# Changes to a minibinder against cytochrome c-553i

The target is cytochrome c-553i from Granulibacter bethesdensis.

Target sequence: MPHIKTRLAAVLLSVAFAGGAISAAHADDAPDYKKHVKDGKGDKTIAHGYNFYGDNCLRCHGPDGSGSSYAPNLTNSLKTMSYDTFTQTVINGRKNVSTTSDSVMPAFGEVADVVNNLDSIYMYLKARSDGALGRGRPKRFDD

Starting binder sequence: MIEEVSVDVLIEKIREAPDSFMAFFRSDAGKPDDGVRRIVEELGLELEIERDEDYIIYLLKRPDAVVLGSARIRKGKPPKVYPTVFPRKRPQ

Co-folded model of the target and the binder:
């Protein structure tokens, strides 16, 4: 009986979750906007996300995350983009090379305002993408 | 760092160093005045401006570079300006 609790639980959980744990890790790591949004309104966290998006992202990605000729519509991109991919793209940037255009997502990994508020930016944009927030400055429910 | 400039200072910065203009480009509350437009034209720049609720978006174009910038509009306070410079790849 010396192995019963440790061996059974560890071995079965390790084997079973090794194949599927990848999906569960994404769910645990992604910040969830739903406690920050109520009836199309946001709290302080959403307001920070809106402001830091506007200061750092809007000039390329347009108002409300709606895109421009220089950068994609993030409300569409975030329908399928994982939080991990979003984070890596913002921190490391991306270069899209073609013969007719240059598309460059600058690296923000050295920009403290972006790095320190990246989760708030993500939650604002994800809420926009899911239709939980309308266009414009989010109205407040917590003030 | 200078967060805001008057139109006169902006014109002098454009004249002194056109490339430096992109670092000093600041919103003048949604419209460049006629002096800024004239200097932009004399230097062979293109300037486009869009306005959204809290932000003004600036696009300055040269053959070799594009400057995308935004200015956060703040009631009773000078706008804050956030520029980004992109190299421009020519098609030919």
């Amino acid at each position: 009986m010396p192995h019963i609790k440790t061996r059974l639980a560890a071995v079965l959980l390790s084997v079973a979750f090794a194949g599927g744990a990848i999906s569960a890790a994404h769910a645990d790591d992604a910040p969830d906007y739903k406690k920050h949004v109520k009836d199309g309104k946001g709290d302080k966290t959403i307001a920070h996300g809106y402001n830091f998006y506007g200061d750092n992202c809007l000039r390329c990605h347009g108002p409300d995350g709606s895109g421009s000729s220089y950068a994609p519509n993030l409300t569409n991109s975030l329908k399928t983009m994982s939080y991990d991919t979003f984070t890596q793209t913002v921190i490391n940037g991306r270069k899209n090379v073609s013969t007719t255009s240059d598309s460059v997502m600058p690296a923000f990994g050295e920009v403290a305002d972006v790095v320190n508020n990246l989760d708030s930016i993500y939650m604002y944009l994800k809420a926009r993408s899911d239709g939980a927030l309308g266009r414009g400055r989010p109205k407040r429910f917590d003030d | 760092m200078i967060e805001e400039v008057s139109v006169d200072v902006l014109i002098e910065k454009i004249r002194e160093a056109p490339d430096s203009f992109m670092a000093f480009f600041r919103s003048d509350a949604g419209k460049p005045d006629d002096g800024v437009r004239r200097i932009v034209e004399e230097l062979g720049l293109e300037l486009e401006i869009e306005r959204d609720e809290d932000y003004i978006i600036y696009l300055l174009k040269r053959p070799d570079a594009v400057v995308l910038g935004s200015a956060r509009i703040r009631k009773g306070k000078p706008p804050k300006v956030y520029p980004t410079v992109f190299p421009r790849k020519r098609p030919q």

All structures and outcomes here are computed predictions, not measurements.

## 1. Y55L and L68V

With Y55L and L68V, the mutant scores far below the starting design. Binder Y55, on strand 3, lies against target G54, D55 and L58 and hydrogen-bonds to N51 and D55. Binder L68, on strand 4, touches target C60 and Y70. The smaller replacements may leave these surfaces uncovered, but the mutant cannot be placed reliably, so its contacts are unknown. The start remains the incumbent.

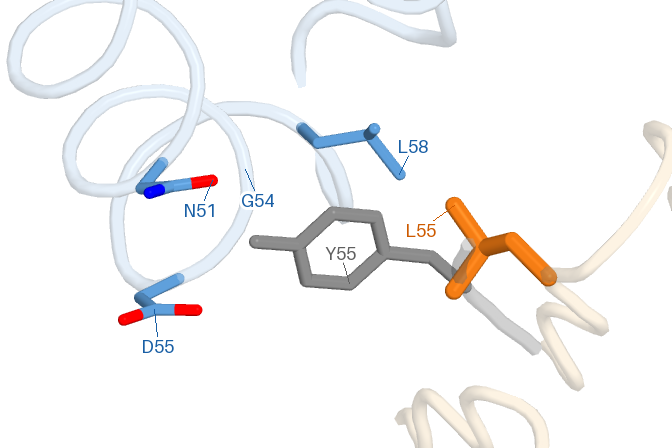
Y55L overlaid on the earlier pose, with the old side chain gray, the new one orange and target N51, G54, D55 and L58 blue. Here and below, any dashes link polar atoms that lie close in one sampled model; the text follows the consensus of the predictions, so the two can differ.

## 2. L59K and F86E

Predicted binding is much weaker with L59K and F86E. In the incumbent, L59 on strand 3 meets target Y70, and F86 on strand 5 covers target C60 and V104. No dependable arrangement emerges for the mutant. Both changes put a charge at a nonpolar contact, where shedding water is probably costly.

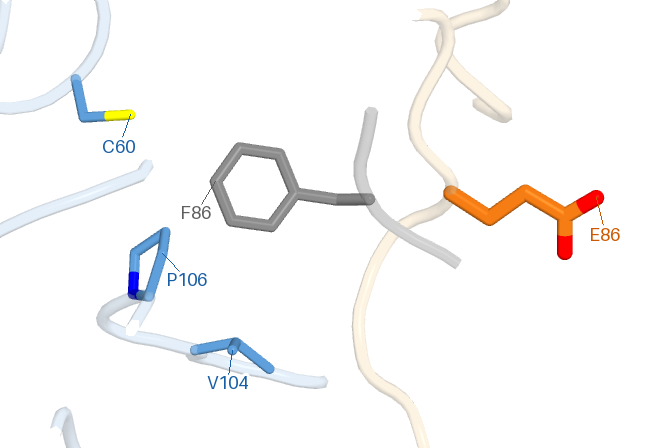
F86E overlaid on the earlier pose, beside target C60, V104 and P106.

## 3. P87E and K89E

P87E with K89E has a large negative predicted effect. Binder P87 has no lasting contact, while binder K89, in the following loop, hydrogen-bonds to the backbone of target S98. Reversing that charge or losing the proline's rigidity could matter, but the modelled complex is too uncertain to tell.

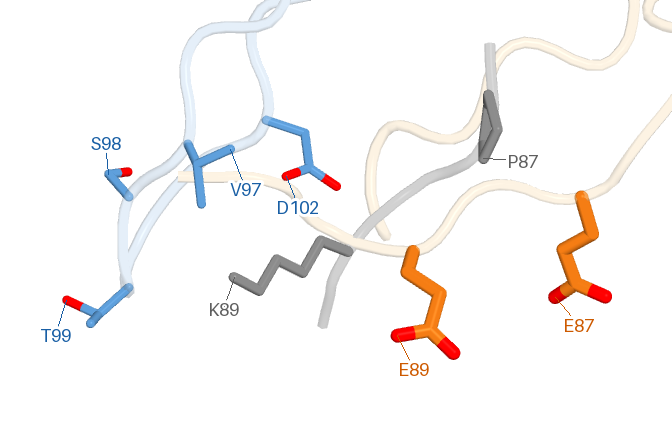
K89E and P87E overlaid on the earlier pose, near target V97, S98, T99 and D102.

## 4. D54E and F86K

The mutant carrying D54E and F86K ranks far worse. Binder D54, in a loop, hydrogen-bonds to target Y50 and forms a salt bridge with target R137, a geometry the longer glutamate may not match. Lysine at binder position 86 brings a charge to where phenylalanine meets target C60 and V104. Without a trustworthy pose, either explanation is conjecture.

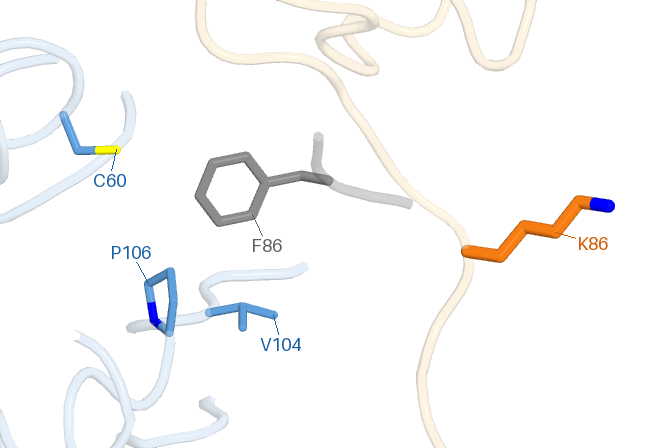
F86K overlaid on the earlier pose, beside target C60, V104 and P106.

## 5. D54E, F86H and K89Q

Under D54E, F86H and K89Q, the modelled interface deteriorates sharply. The changes affect the binder's links to target Y50 and R137, to C60 and V104, and to S98, respectively, and no clear placement survives. Histidine keeps a ring but is more polar than phenylalanine. Binder position 86 may prefer a hydrophobic residue, although none of these mutants changes it alone.

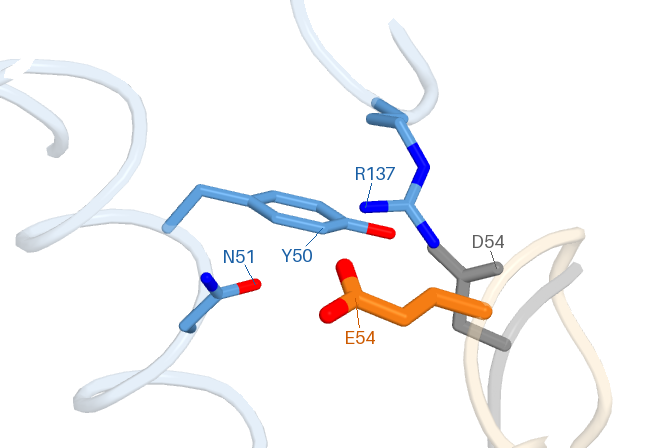
D54E overlaid on the earlier pose, near target Y50, N51 and R137.

## 6. D52W

D52W scores above the starting design and becomes the incumbent. Binder D52, on strand 2, rests on target P63 with its negative charge close to that of target D64. Tryptophan keeps the proline contact, so the gain plausibly comes from relieving repulsion and offering a less polar surface. Elsewhere, binder I2, M22 and V66 pick up target V111, F108 and Y70, respectively. Binder E53 loses its hydrogen bond to the target R137 backbone, and binder T84 stops packing against target R59.

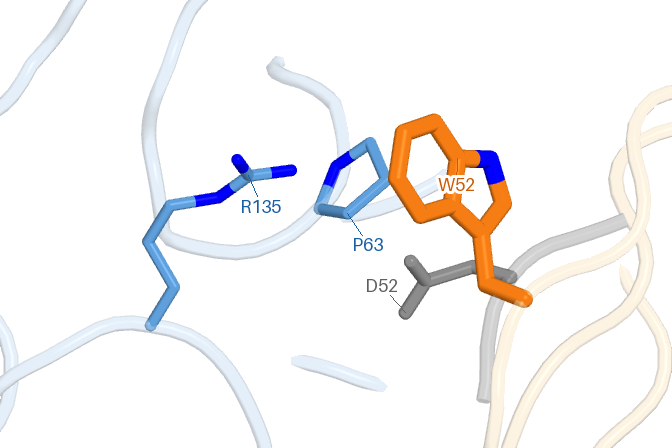
D52W with target P63 and R135.

## 7. I2Y, V66I and L68F

The modelled interface improves with I2Y, V66I and L68F, and all are carried forward. In the binder's N-terminal loop, Y2 retains the contact with target V111, leans on N56 and adds hydrogen bonds to N56 and R59, which an isoleucine side chain cannot make. On strand 4, binder I66 stays on target Y70, while F68 extends the old contact with target C60 and Y70 to R59. Binder K61 also gains a hydrogen bond to target Y70. The aromatic rings seem to suit this partly polar surface, but the credit cannot be divided.

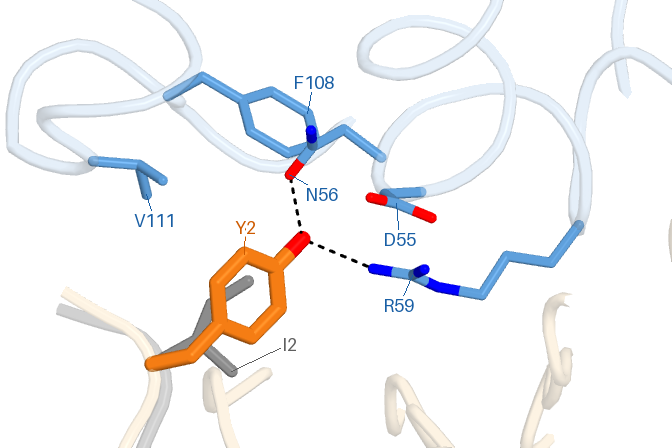
I2Y with target D55, N56, R59, F108 and V111.

## 8. G30D and T84N

Together, G30D and T84N rank worse than the incumbent. Binder position 30, in a loop, has no persistent contact before or after. On strand 5, T84 hydrogen-bonds to target R59, whereas N84 here finds no regular partner. The binder shifts, and its M22 leaves target F108 and V111. The lost contacts may explain the decline, though either change could be responsible.

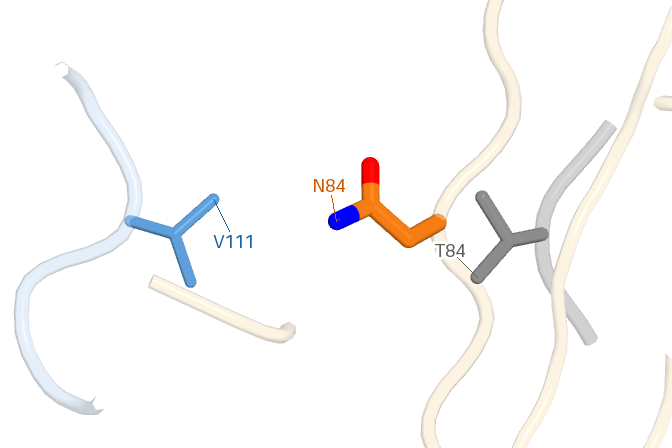
T84N with target V111, the old binder overlaid on the new pose.

## 9. P79Y

P79Y alone makes predicted binding much weaker. Neither residue at this binder loop position holds on to the target, so direct contacts do not explain the result. The pose moves, however, separating binder Y2 from target N56 and breaking the backbone hydrogen bond between binder M1 and target E110. Proline may help maintain a loop shape on which the interface depends.

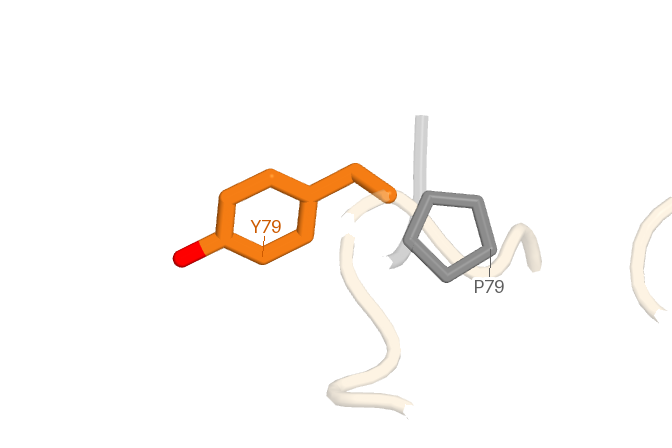
P79Y, with no target residue near enough to show.

## 10. Y2K, L59F and G69A

Combining Y2K, L59F and G69A gives a mutant that scores far below the incumbent. Binder K2 keeps none of the tyrosine's contacts with target N56, R59 and V111. Binder F59 still meets target Y70, and A69, like the glycine, only grazes target R59. The binder repositions, and its M22 leaves target P106 and F108. Loss of the tyrosine is a likely contributor, but is not isolated.

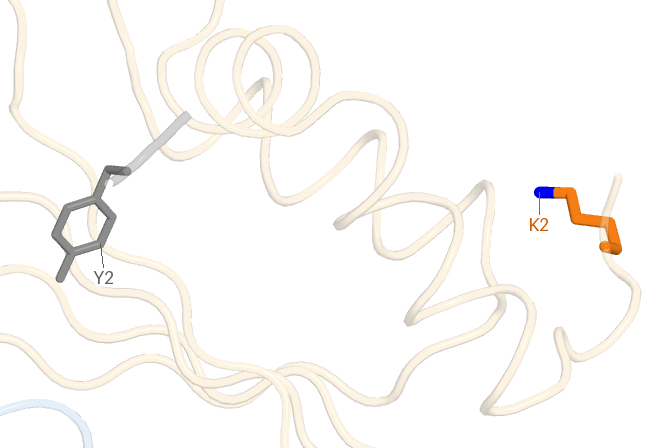
Y2K, the old binder overlaid on the new pose, with no target residue near enough to show.

## 11. Y2F, Y55Q and K89V

The predicted effect of Y2F, Y55Q and K89V is negative. Binder F2 lies against target R59 and V111 but lacks the hydroxyl for bonding to N56 and R59. Binder Q55 retains target L58 while giving up the tyrosine's contacts with Y50, N51 and G54. Binder V89 reaches target D102, whereas K89 has no stable partner in the incumbent, but this apparently does not offset the losses.

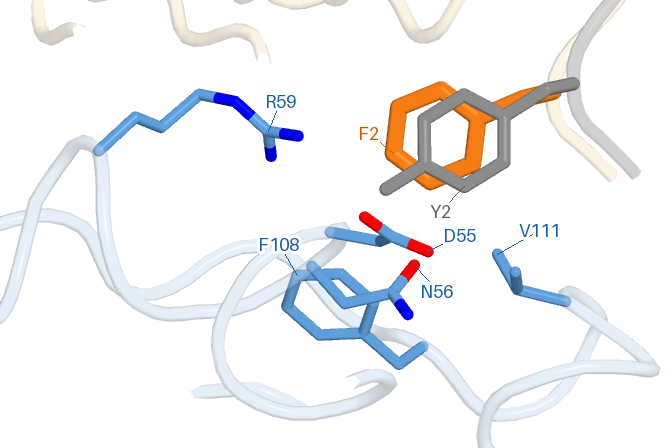
Y2F with target D55, N56, R59, F108 and V111.

## 12. P83F and T84N

With P83F and T84N, predicted binding is much stronger, and this mutant becomes the incumbent. On binder strand 5, F83 only brushes target R59, where proline has no lasting contact, and N84 hydrogen-bonds to R59 as threonine does. Some contacts elsewhere disappear, including binder M1 with target E110, so the contacts do not explain the gain. T84N also appears in mutant 8, which ranks worse. That hints at a role for F83 or for the pair, perhaps through strand shape, but neither change is tested alone.

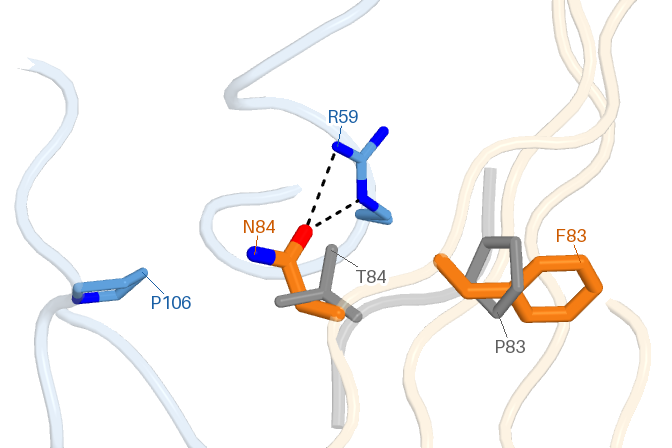
T84N and P83F with target R59 and P106.

## 13. M22I and F68S

The modelled interface deteriorates greatly with M22I and F68S. Binder M22, on strand 1, spans target P106 and F108, while isoleucine reaches only F108. Binder S68 hydrogen-bonds to target Y70 and the R59 backbone but no longer covers C60. The new polar bonds seem a poor exchange for the nonpolar surface lost across both positions.

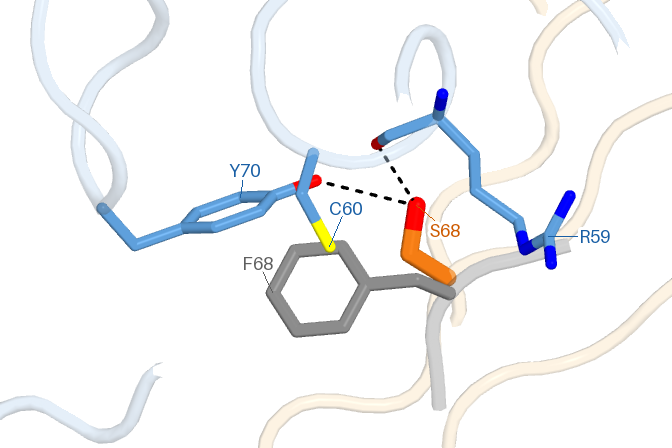
F68S with target R59, C60 and Y70.

## 14. M1Q, Y2D and L59K

M1Q, Y2D and L59K together rank far worse. Binder position 1 stays at the fringe of target E110 and V111. Binder D2 loses the tyrosine's hydrogen bonds to target N56 and R59 and scarcely reaches V111, suggesting that a negative charge is no substitute for the long ring. Binder K59 also drops the leucine's contact with target Y70.

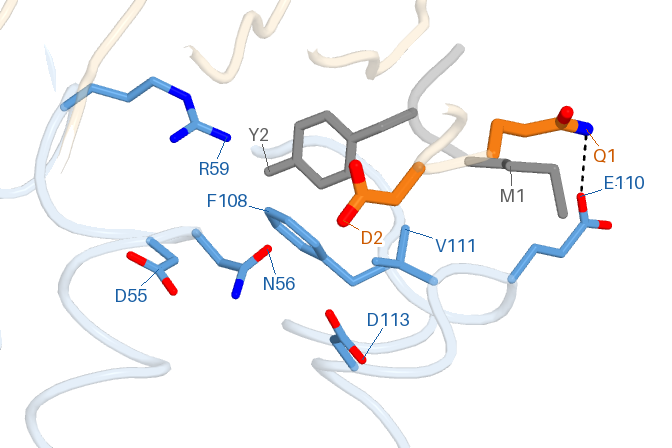
Y2D and M1Q with target residues including N56, R59, E110 and V111.

## 15. I66L

I66L scores about level with the incumbent, which is retained. Either side chain sits against target Y70, so this binder position appears to tolerate a different hydrophobic shape. Binder K61 loses its hydrogen bond to target Y70, while binder I57 gains contact with target R59.

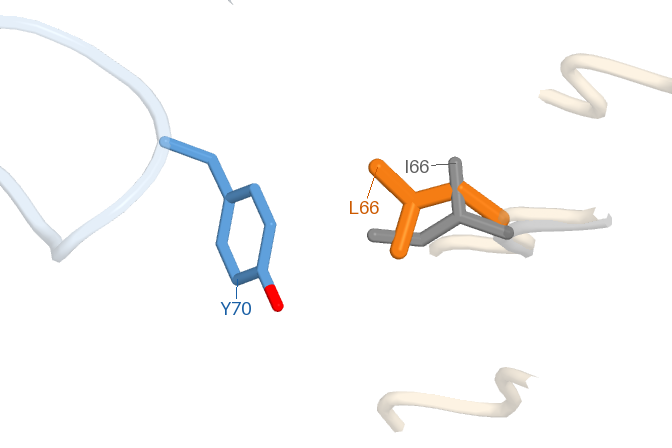
I66L with target Y70.

## 16. F68E

For F68E, the predicted effect is strongly negative. Binder E68 hydrogen-bonds to target S69 and still touches Y70, but gives up the ring's contacts with R59 and C60. The pose shifts, and binder Y2 loses its bonds to target N56 and R59 and its contact with V111. This lone change supports the inference from mutant 13 that hydrophobic bulk matters more here than hydrogen bonding.

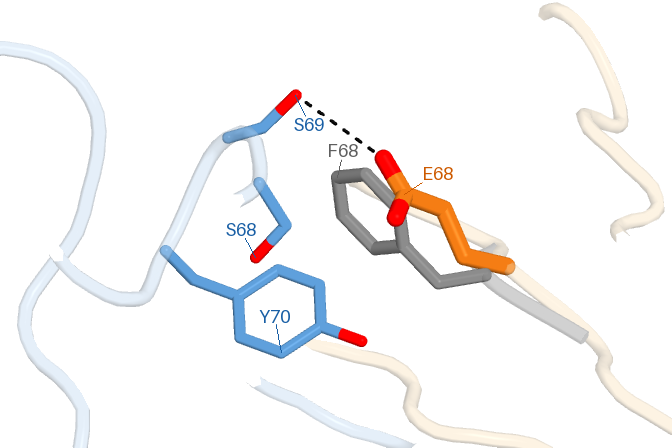
F68E with target S68, S69 and Y70, the old binder overlaid on the new pose.

## 17. W52L and L59I

W52L and L59I leave predicted binding essentially unchanged, and the incumbent stays. Binder L52 keeps target P63 and adds L58, while binder I59 takes over the contact with target Y70. Tryptophan therefore seems dispensable, consistent with mutant 6 gaining from replacing a charge with a nonpolar side chain.

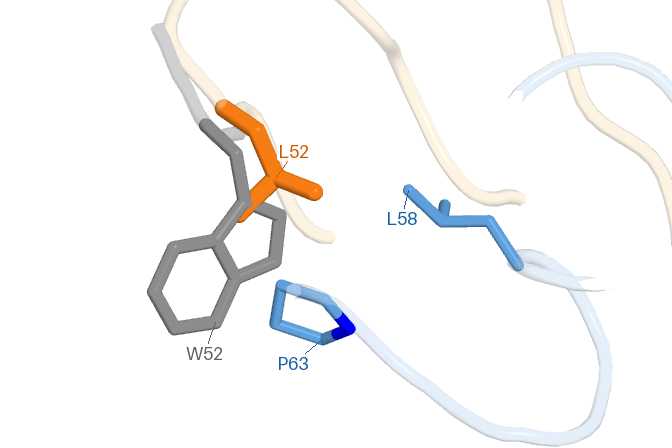
W52L with target L58 and P63.

## The final design and what the predictions favor

The best design is mutant 12, which ranks far better than the start and carries I2Y, D52W, V66I, L68F, P83F and T84N.

Final binder sequence: MYEEVSVDVLIEKIREAPDSFMAFFRSDAGKPDDGVRRIVEELGLELEIERWEDYIIYLLKRPDAIVFGSARIRKGKPPKVYFNVFPRKRPQ

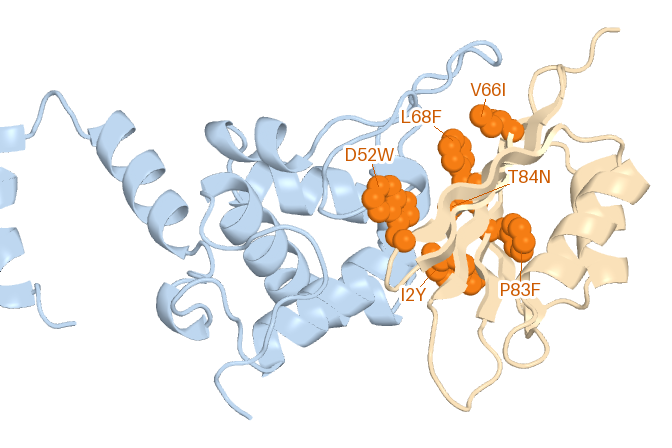
The final complex, with the target pale blue, the binder pale orange and side chains that differ from the start as orange spheres.

The predictions favor a largely hydrophobic sheet face. Binder F68 covers target R59, C60 and Y70, supported on Y70 by aliphatic residues at binder positions 59 and 66, where leucine and isoleucine appear interchangeable. Binder position 52 suits tryptophan or leucine against target P63. Binder Y55 lies across target Y50, G54 and L58, while binder M22 and F86 share the patch formed by target V104, P106 and F108.

Polar contacts surround this face. Tyrosine is favored at binder position 2, where it both touches target V111 and bonds to N56 and R59. Binder S70 and N84 also hydrogen-bond to target R59, and binder D54, R72 and R88 form salt bridges with target R137, D55 and D102, respectively, although their individual worth is untested. The predictions also favor keeping binder P79 and pairing F83 with N84, for reasons the contacts leave open.

Single changes argue most clearly against an acidic residue at binder position 52 or 68, and against tyrosine at 79. Combined changes suggest also avoiding charges at binder positions 2, 59 and 86, and smaller side chains in place of the rings at 55 and 68.